Nanobody edits against a helix-turn-helix protein from Agathobaculum

How does a protein grip a surface where charge and grease lie side by side? Our target, a helix-turn-helix domain-containing protein from Agathobaculum, offers a site of helices and short loops that mixes charged side chains, nonpolar ones and exposed backbone. Covering nonpolar surface is generally favorable, but a polar group that gives up its water needs a new partner in return.

The target sequence is: MKTIKKYREARGIKQVDLAAQFGVAQPTVVKWESEGGYPPSRVMPDLAAFLGCTIDDLYADEPEKEVS

The binder is a nanobody of 116 residues, and its starting sequence is: QLQLVESGGGLVQAGGSMRLSCAASGTERIPAMGWHRQAPGKQRELVAKIIMKLKTYDDSVKGRFTISRDNTKNTVYLQMNSLKVEDTAVYYCAAEGYGGTVKTYWGQGTQVTVSS

This is the structural model for those sequences.
């Protein structure tokens, strides 16, 4: 979910600090932020609250993956 | 609308301590609060920021300044210890609103002067 990186950077939060907040390793946050990556569903409400946005914000602007 | 009311500040001798307070008025949740400062002839710079349990400090104040927040009152505090003359600046409270575009609300600023 690239939106996670978007909102994290807007708040000036480092990946290591996001990882510590959720008790995960930094590479796990890198995977969450990657194309096609997702955090566990149980994390989404707290993640949105920490980043100061909504769950809908995190899912917004999903790109089309269609190749012409 | 969000209004920030700062209190504290003033004149203090080097090595002394001071506590700044900033209360946010309104019912809006505020995901992030913090303090910035502007010394004469310099740009405004981040001093400390708090997001839930995450506290971030500028390197020049680490170990000397402590940020804290009372979530029940939307009030942020800055405890400043071991003050130095270079800490002299106008200190501004900052609050960041919810949403995809982060809007920052600023206080009026309070002068902190550290004399040798």
């Amino acid at each position: 979910m690239k939106t996670i990186k978007k909102y994290r950077e807007a708040r000036g939060i480092k990946q290591v600090d996001l990882a510590a907040q959720f008790g995960v390793a930094q590479p796990t946050v890198v995977k969450w932020e990657s194309e096609g990556g997702y955090p566990p569903s149980r994390v989404m409400p707290d993640l949105a609250a920490f980043l100061g946005c909504t769950i809908d914000d995190l899912y917004a602007d999903e790109p089309e993956k269609e190749v012409s | 609308q969000l209004q920030l009311v700062e209190s504290g500040g003033g004149l203090v001798q080097a090595g002394g301590s001071m506590r700044l307070s900033c209360a946010a008025s309104g019912t809006e949740r505020i995901p992030a609060m913090g303090w910035h400062r502007q010394a004469p002839g310099k740009q405004r710079e981040l001093v400390a920021k708090i997001i839930m349990k995450l506290k971030t400090y500028d390197d020049s104040v680490k170990g000397r300044f402590t940020i804290s927040r009372d979530n029940t009152k939307n009030t942020v505090y800055l405890q400043m210890n071991s003050l130095k003359v270079e800490d002299t600046a106008v200190y501004y409270c900052a609050a960041e609103g919810y949403g995809g575009t982060v809007k920052t609300y600023w206080g009026q600023g309070t002068q902190v002067t550290v004399s040798s």

Nothing here is measured in a laboratory, as structures and outcomes alike are computed. Residues are numbered sequentially along each chain, without an antibody numbering scheme. Each mutant edits one of the binder's three recognition loops, CDR1, CDR2 or CDR3, and is compared with the best design so far, which at first is the starting design.

How does Y to V at position 98 change binding to the target?

Prediction: It erodes binding severely. The binder's Y98, in CDR3, lies against the target's loop residues G52 and C53. With valine, the nanobody cannot be placed reliably on the target. A short, branched side chain probably cannot cover the loop as the broad ring does. Tyrosine stays.

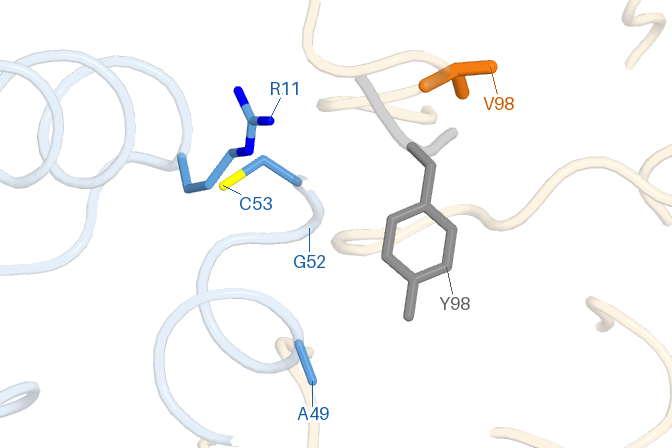
Y to V at position 98, with the old side chain in gray, the new one in orange, and target residues R11, A49, G52 and C53 in blue. Dashes in these pictures mark polar contacts in a single prediction; the discussion ignores those that don't recur across predictions.

Does V to E at position 102 strengthen the binder's hold on the target?

Prediction: No, binding gets much weaker. V102 in CDR3 rests on the target's A10 and R11. Glutamate might seem a natural partner for arginine, but the mutant yields no trustworthy model of the complex. Perhaps the charge lands where a nonpolar contact is needed. Valine stays.

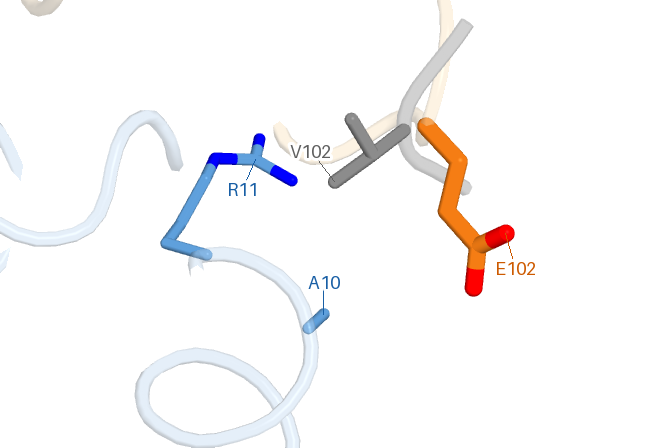
V to E at position 102, beside target residues A10 and R11.

Is the mutant with P to A at position 31 expected to keep, gain or lose binding?

Prediction: It is likely to gain binding. P31 in CDR1 presses against the target's R11 and G52, whereas alanine only grazes them. Meanwhile the binder's Y98 gains a hydrogen bond to the backbone of the target's A49. Removing the rigid proline ring may let the neighboring loop settle more favorably. A31 is carried forward.

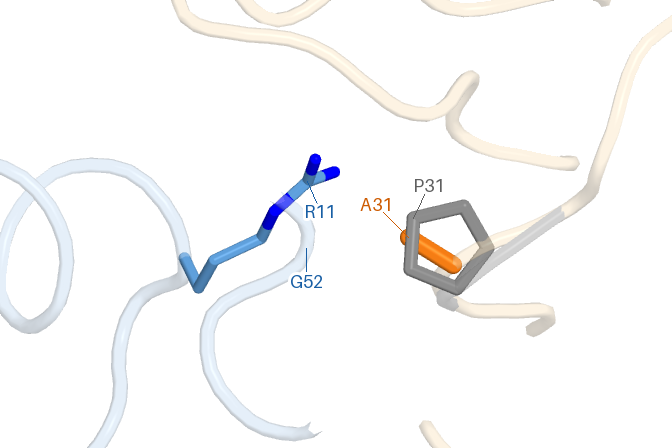
P to A at position 31, beside target residues R11 and G52.

With A31 in place, should we expect V to E at position 102 to leave binding intact, or change it?

Prediction: It changes it, much for the worse. Here the binder's V102 sits against the target's A10, and glutamate again leaves the complex without a dependable arrangement. The same result in both backgrounds suggests that the difficulty is local to this position. We keep valine.

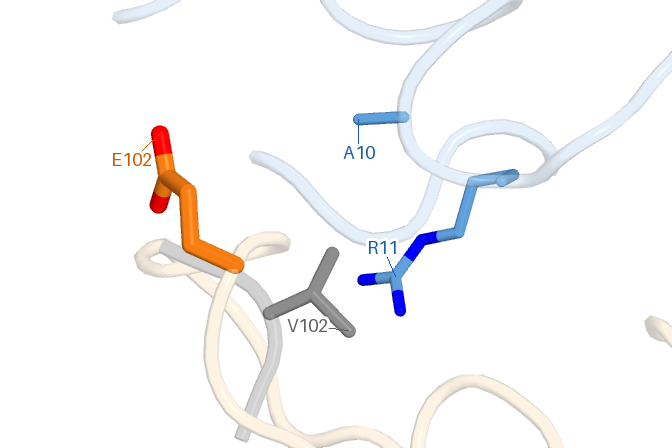
V to E at position 102, with target residues A10 and R11 drawn.

What does G to I at position 100 do to binding?

Prediction: It boosts binding. G100 in CDR3 hardly reaches the target's Y7, but isoleucine lies across K6, Y7 and A10 on a target helix. The lysine's carbon chain, the aromatic ring and the alanine's methyl group plausibly make a good bed for a hydrocarbon side chain.

Other contacts shift too. The binder's A31 and I51 now meet the target's R11, and the backbone of the binder's K53 hydrogen bonds to the target's Q21. In exchange, the binder's M52 leaves the target's A49, its L54 leaves the target's I13, and its Y98 gives up the recent hydrogen bond. I100 joins A31 in the best design so far.

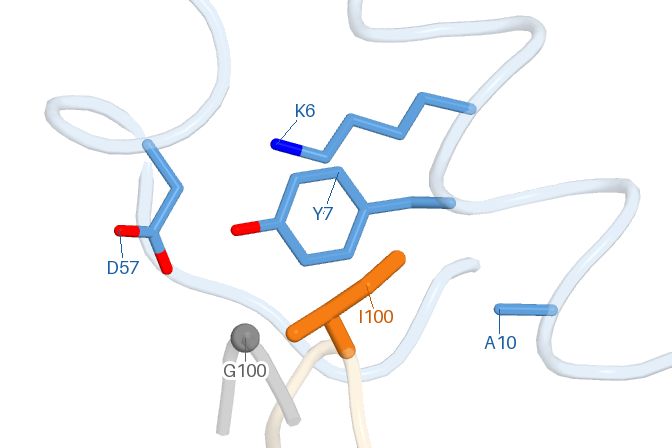
G to I at position 100, among target residues K6, Y7, A10 and D57.

Does I to F at position 51 tighten the binder's grip?

Prediction: No, binding becomes far weaker. I51 in CDR2 nestles against the target's R11, I13 and F50. Phenylalanine is also hydrophobic, yet no credible bound arrangement emerges with it. The likely trouble is shape, since a large, flat ring may not fit where isoleucine does. I51 remains.

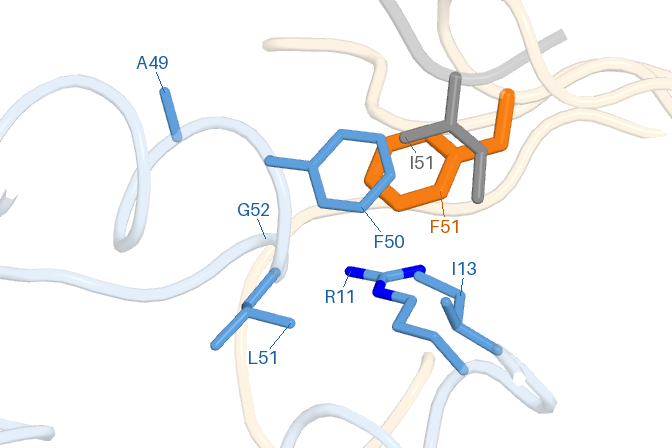
I to F at position 51, with target residues including R11, I13 and F50.

Would L to Y at position 54 keep, gain or lose binding?

Prediction: It is likely to lose binding. L54 in CDR2 touches the target's D17 and F50. Tyrosine keeps these contacts and adds a hydrogen bond to D17, but the backbone of the binder's K53 loses its bond to the target's Q21. The new bond apparently does not repay the disturbance next door, and leucine stays.

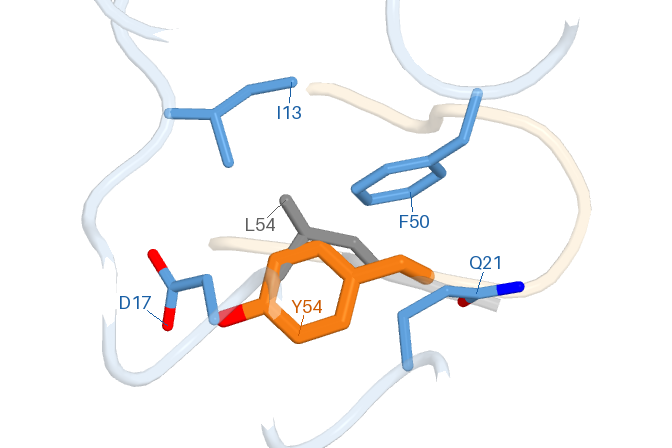
L to Y at position 54, near target residues I13, D17, Q21 and F50.

Should V to P at position 102 leave binding intact, or change it?

Prediction: It changes it for the worse. The binder's V102 now leans on the target's R11, which proline only brushes. That arginine also loses its contact with the binder's A31 and a hydrogen bond with the backbone of the binder's G99. Proline restricts the backbone and may bend CDR3 out of position. Valine is retained.

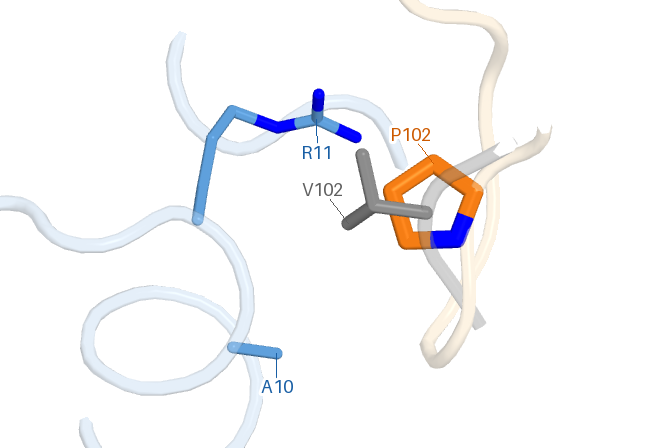
V to P at position 102, beside target residues A10 and R11.

Briefly, how does G to F at position 99 affect binding?

Prediction: It erodes binding sharply. The backbone of G99 in CDR3 hydrogen bonds to the target's R11 and to the backbone of its G52. Phenylalanine keeps only the bond to G52. The binder's A31 and I51 also part from R11, and its K53 loses the bond to the target's Q21, although its L54 regains the target's I13. So close a backbone approach probably leaves little room for a side chain. Glycine stays.

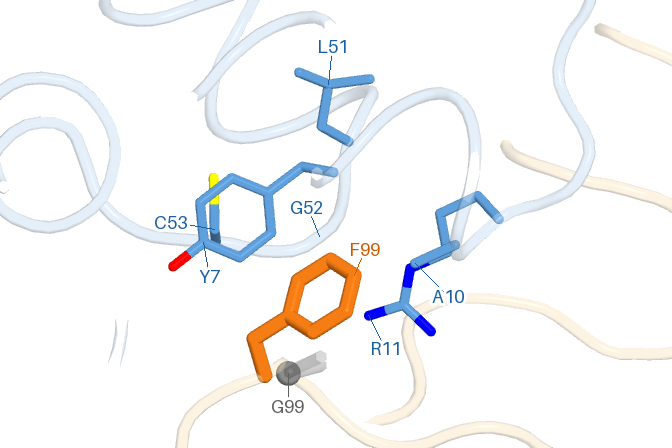
G to F at position 99, with target residues including Y7, R11 and G52.

Does I to L at position 100 strengthen the hold on the target?

Prediction: No, binding stays roughly where it was. Leucine still covers the target's K6 and Y7, though it lacks isoleucine's contact with A10. This patch seems to accept either shape of a similarly sized hydrophobic group. With no clear gain, the best design so far keeps I100.

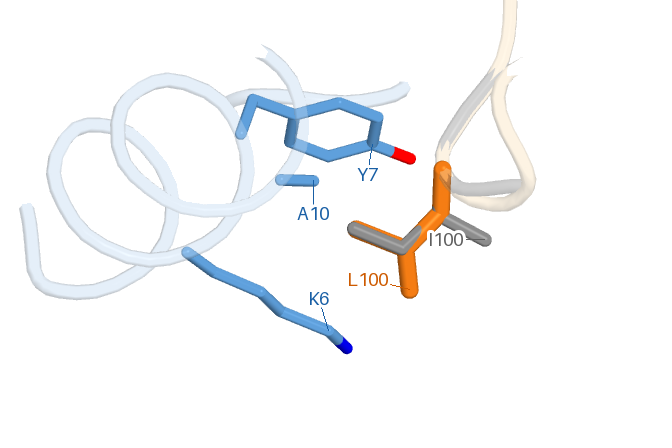
I to L at position 100, beside target residues K6, Y7 and A10.

Do we expect the mutant with G to Q at position 97 to keep, gain or lose binding?

Prediction: It is likely to lose a great deal. The backbone of G97 in CDR3 hydrogen bonds to the target's R11, and glutamine preserves that bond. Farther off, the binder's A31 slips from R11, its K53 loses the bond to the target's Q21, and its L54 picks up the target's I13. These shifts do not readily explain so large an effect. The loop may need a conformation that favors glycine, which we keep.

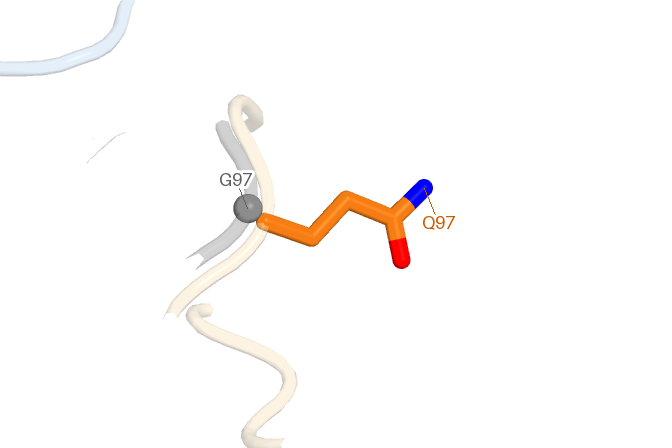
G to Q at position 97, with no target residue close enough to be drawn.

Will G to V at position 99 leave binding intact, or change it?

Prediction: It changes it, greatly for the worse. Glycine's backbone hydrogen bonds to the target's R11 and G52 disappear, and valine merely skims those residues. Contacts elsewhere shift just as they do with phenylalanine. Since a much smaller side chain also fares badly, the position appears to depend on glycine's compactness or flexibility. G99 remains.

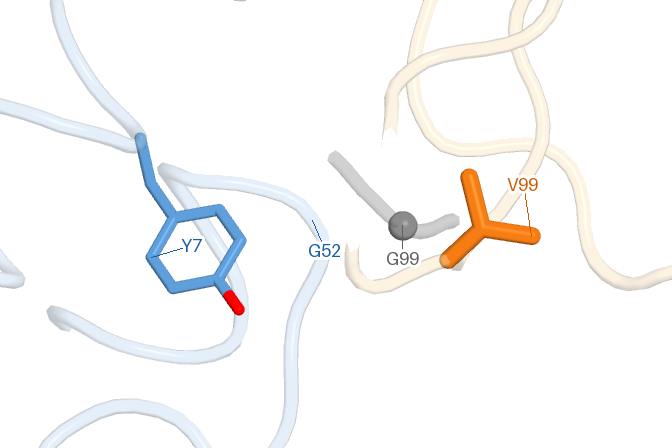
G to V at position 99, near target residues Y7 and G52.

How does Y to S at position 98 alter binding?

Prediction: It erodes binding heavily. The binder's tyrosine covers the target's G52 and C53, while serine makes only glancing contact with the target's R11 and G52. Serine offers a hydroxyl but no ring. Taken with the valine result, this suggests that tyrosine's broad surface is what matters. Y98 stays.

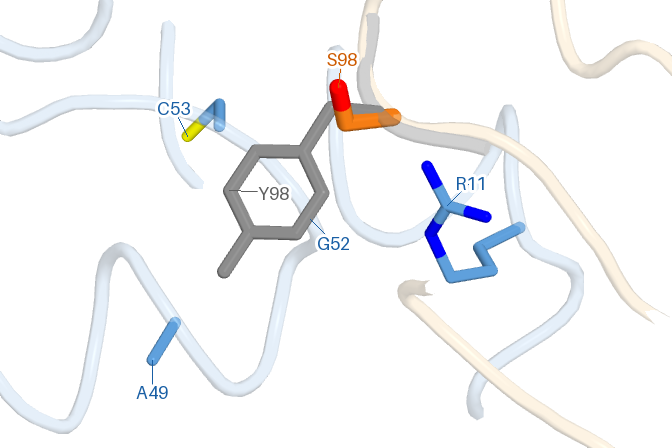
Y to S at position 98, with target residues R11, A49, G52 and C53.

Does K to M at position 49 make the binder hold on more firmly?

Prediction: No, binding gets weaker. K49 in CDR2 hydrogen bonds to the backbone of the target's R11 in the starting design, but only just reaches that residue in the best design so far. Methionine makes no consistent target contact, and R11 loses its contact with the binder's A31 and its bond to the binder's G99. Lysine's charged tip may help organize this region even through a light touch. The edit is dropped.

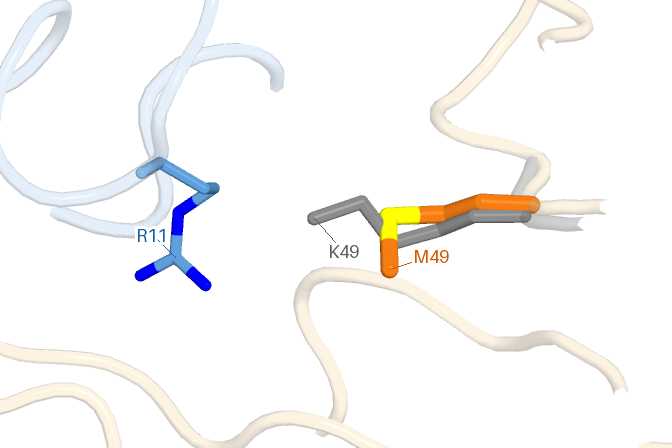
K to M at position 49, near target residue R11.

Is I to S at position 51 likely to keep, gain or lose binding?

Prediction: It is likely to lose binding by a wide margin. The binder's isoleucine spans the target's R11, I13 and F50, but serine reaches only F50, and the binder's A31 also leaves R11. New contacts, from the binder's M52 to the target's D46 and from its L54 backbone to the target's Q21, do not compensate. Recalling phenylalanine, we can infer that this spot prefers a nonpolar side chain of moderate size. Isoleucine stays.

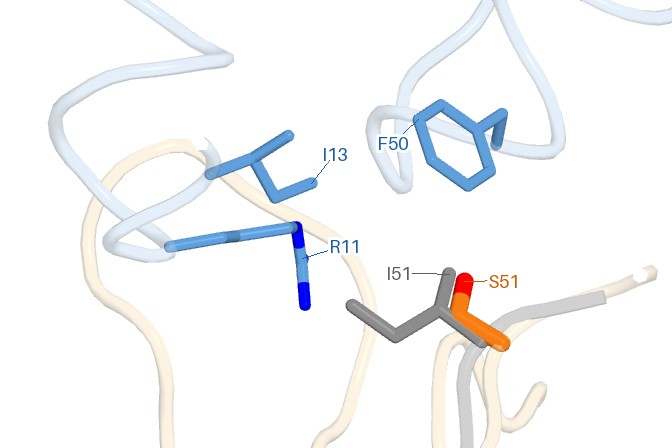
I to S at position 51, beside target residues R11, I13 and F50.

Should we expect K to R at position 49 to leave binding intact, or change it?

Prediction: It changes it for the better. Where lysine scarcely meets the target's R11, arginine forms a hydrogen bond to its backbone. This brings positive charges close together, which ordinarily carries a cost. Arginine's longer reach and hydrogen-bonding tip seem to outweigh it, an idea that also fits methionine, whose side chain cannot donate such a bond. R49 is carried forward.

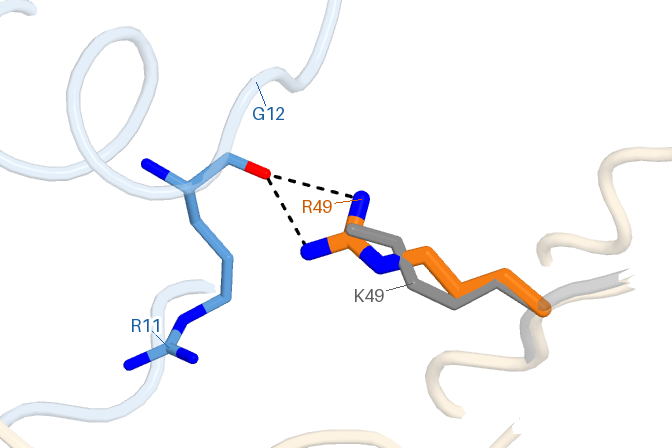
K to R at position 49, near target residues R11 and G12.

In short, how does E to R at position 96 change binding?

Prediction: It erodes binding drastically. E96 in CDR3 forms a salt bridge with the target's R11, and with arginine in its place the complex cannot be modelled with any confidence. Reversing the charge presumably turns attraction into repulsion. Glutamate stays.

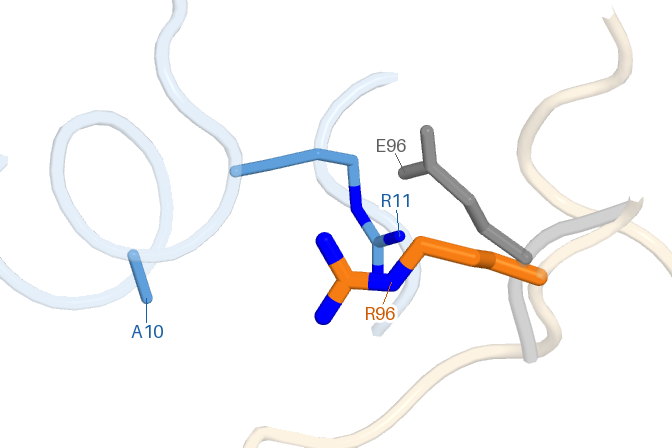
E to R at position 96, with the mutant laid onto the earlier design's pose beside target residues A10 and R11.

The best design overall carries P to A at position 31, K to R at position 49 and G to I at position 100. It is predicted to bind far better than the starting design, and its interface is modelled with confidence.

Its sequence is: QLQLVESGGGLVQAGGSMRLSCAASGTERIAAMGWHRQAPGKQRELVARIIMKLKTYDDSVKGRFTISRDNTKNTVYLQMNSLKVEDTAVYYCAAEGYGITVKTYWGQGTQVTVSS

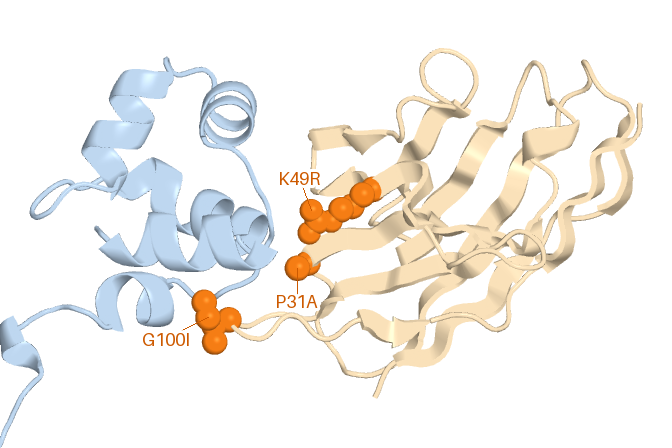
The whole final complex, with the target in pale blue, the binder in pale orange, and the side chains that differ from the start as orange spheres.

So what does this target want from a binder? The predictions favor a close fit around the target's R11. The binder supplies a negative charge at E96, a long hydrogen-bond donor at R49, small nonpolar side chains at A31 and V102, and backbone hydrogen bonds from G97 and G99, with G99 also pairing with the target's G52.

Around that center, the predictions favor packing by side chains of suitable size. The binder's I51 fits against the target's I13 and F50, the ring of its Y98 covers the target's G52 and C53, and isoleucine or leucine at position 100 lies on the target's K6 and Y7. Leucine is preferred to tyrosine at position 54. The binder's M52 and K53 also make contact, though no mutant tests them.

The predictions argue against replacing the glycines at 97 and 99, shrinking the side chain at 98, and making position 51 either bulky or small and polar. They also disfavor methionine at 49, a positive charge at 96, and glutamate or proline at 102.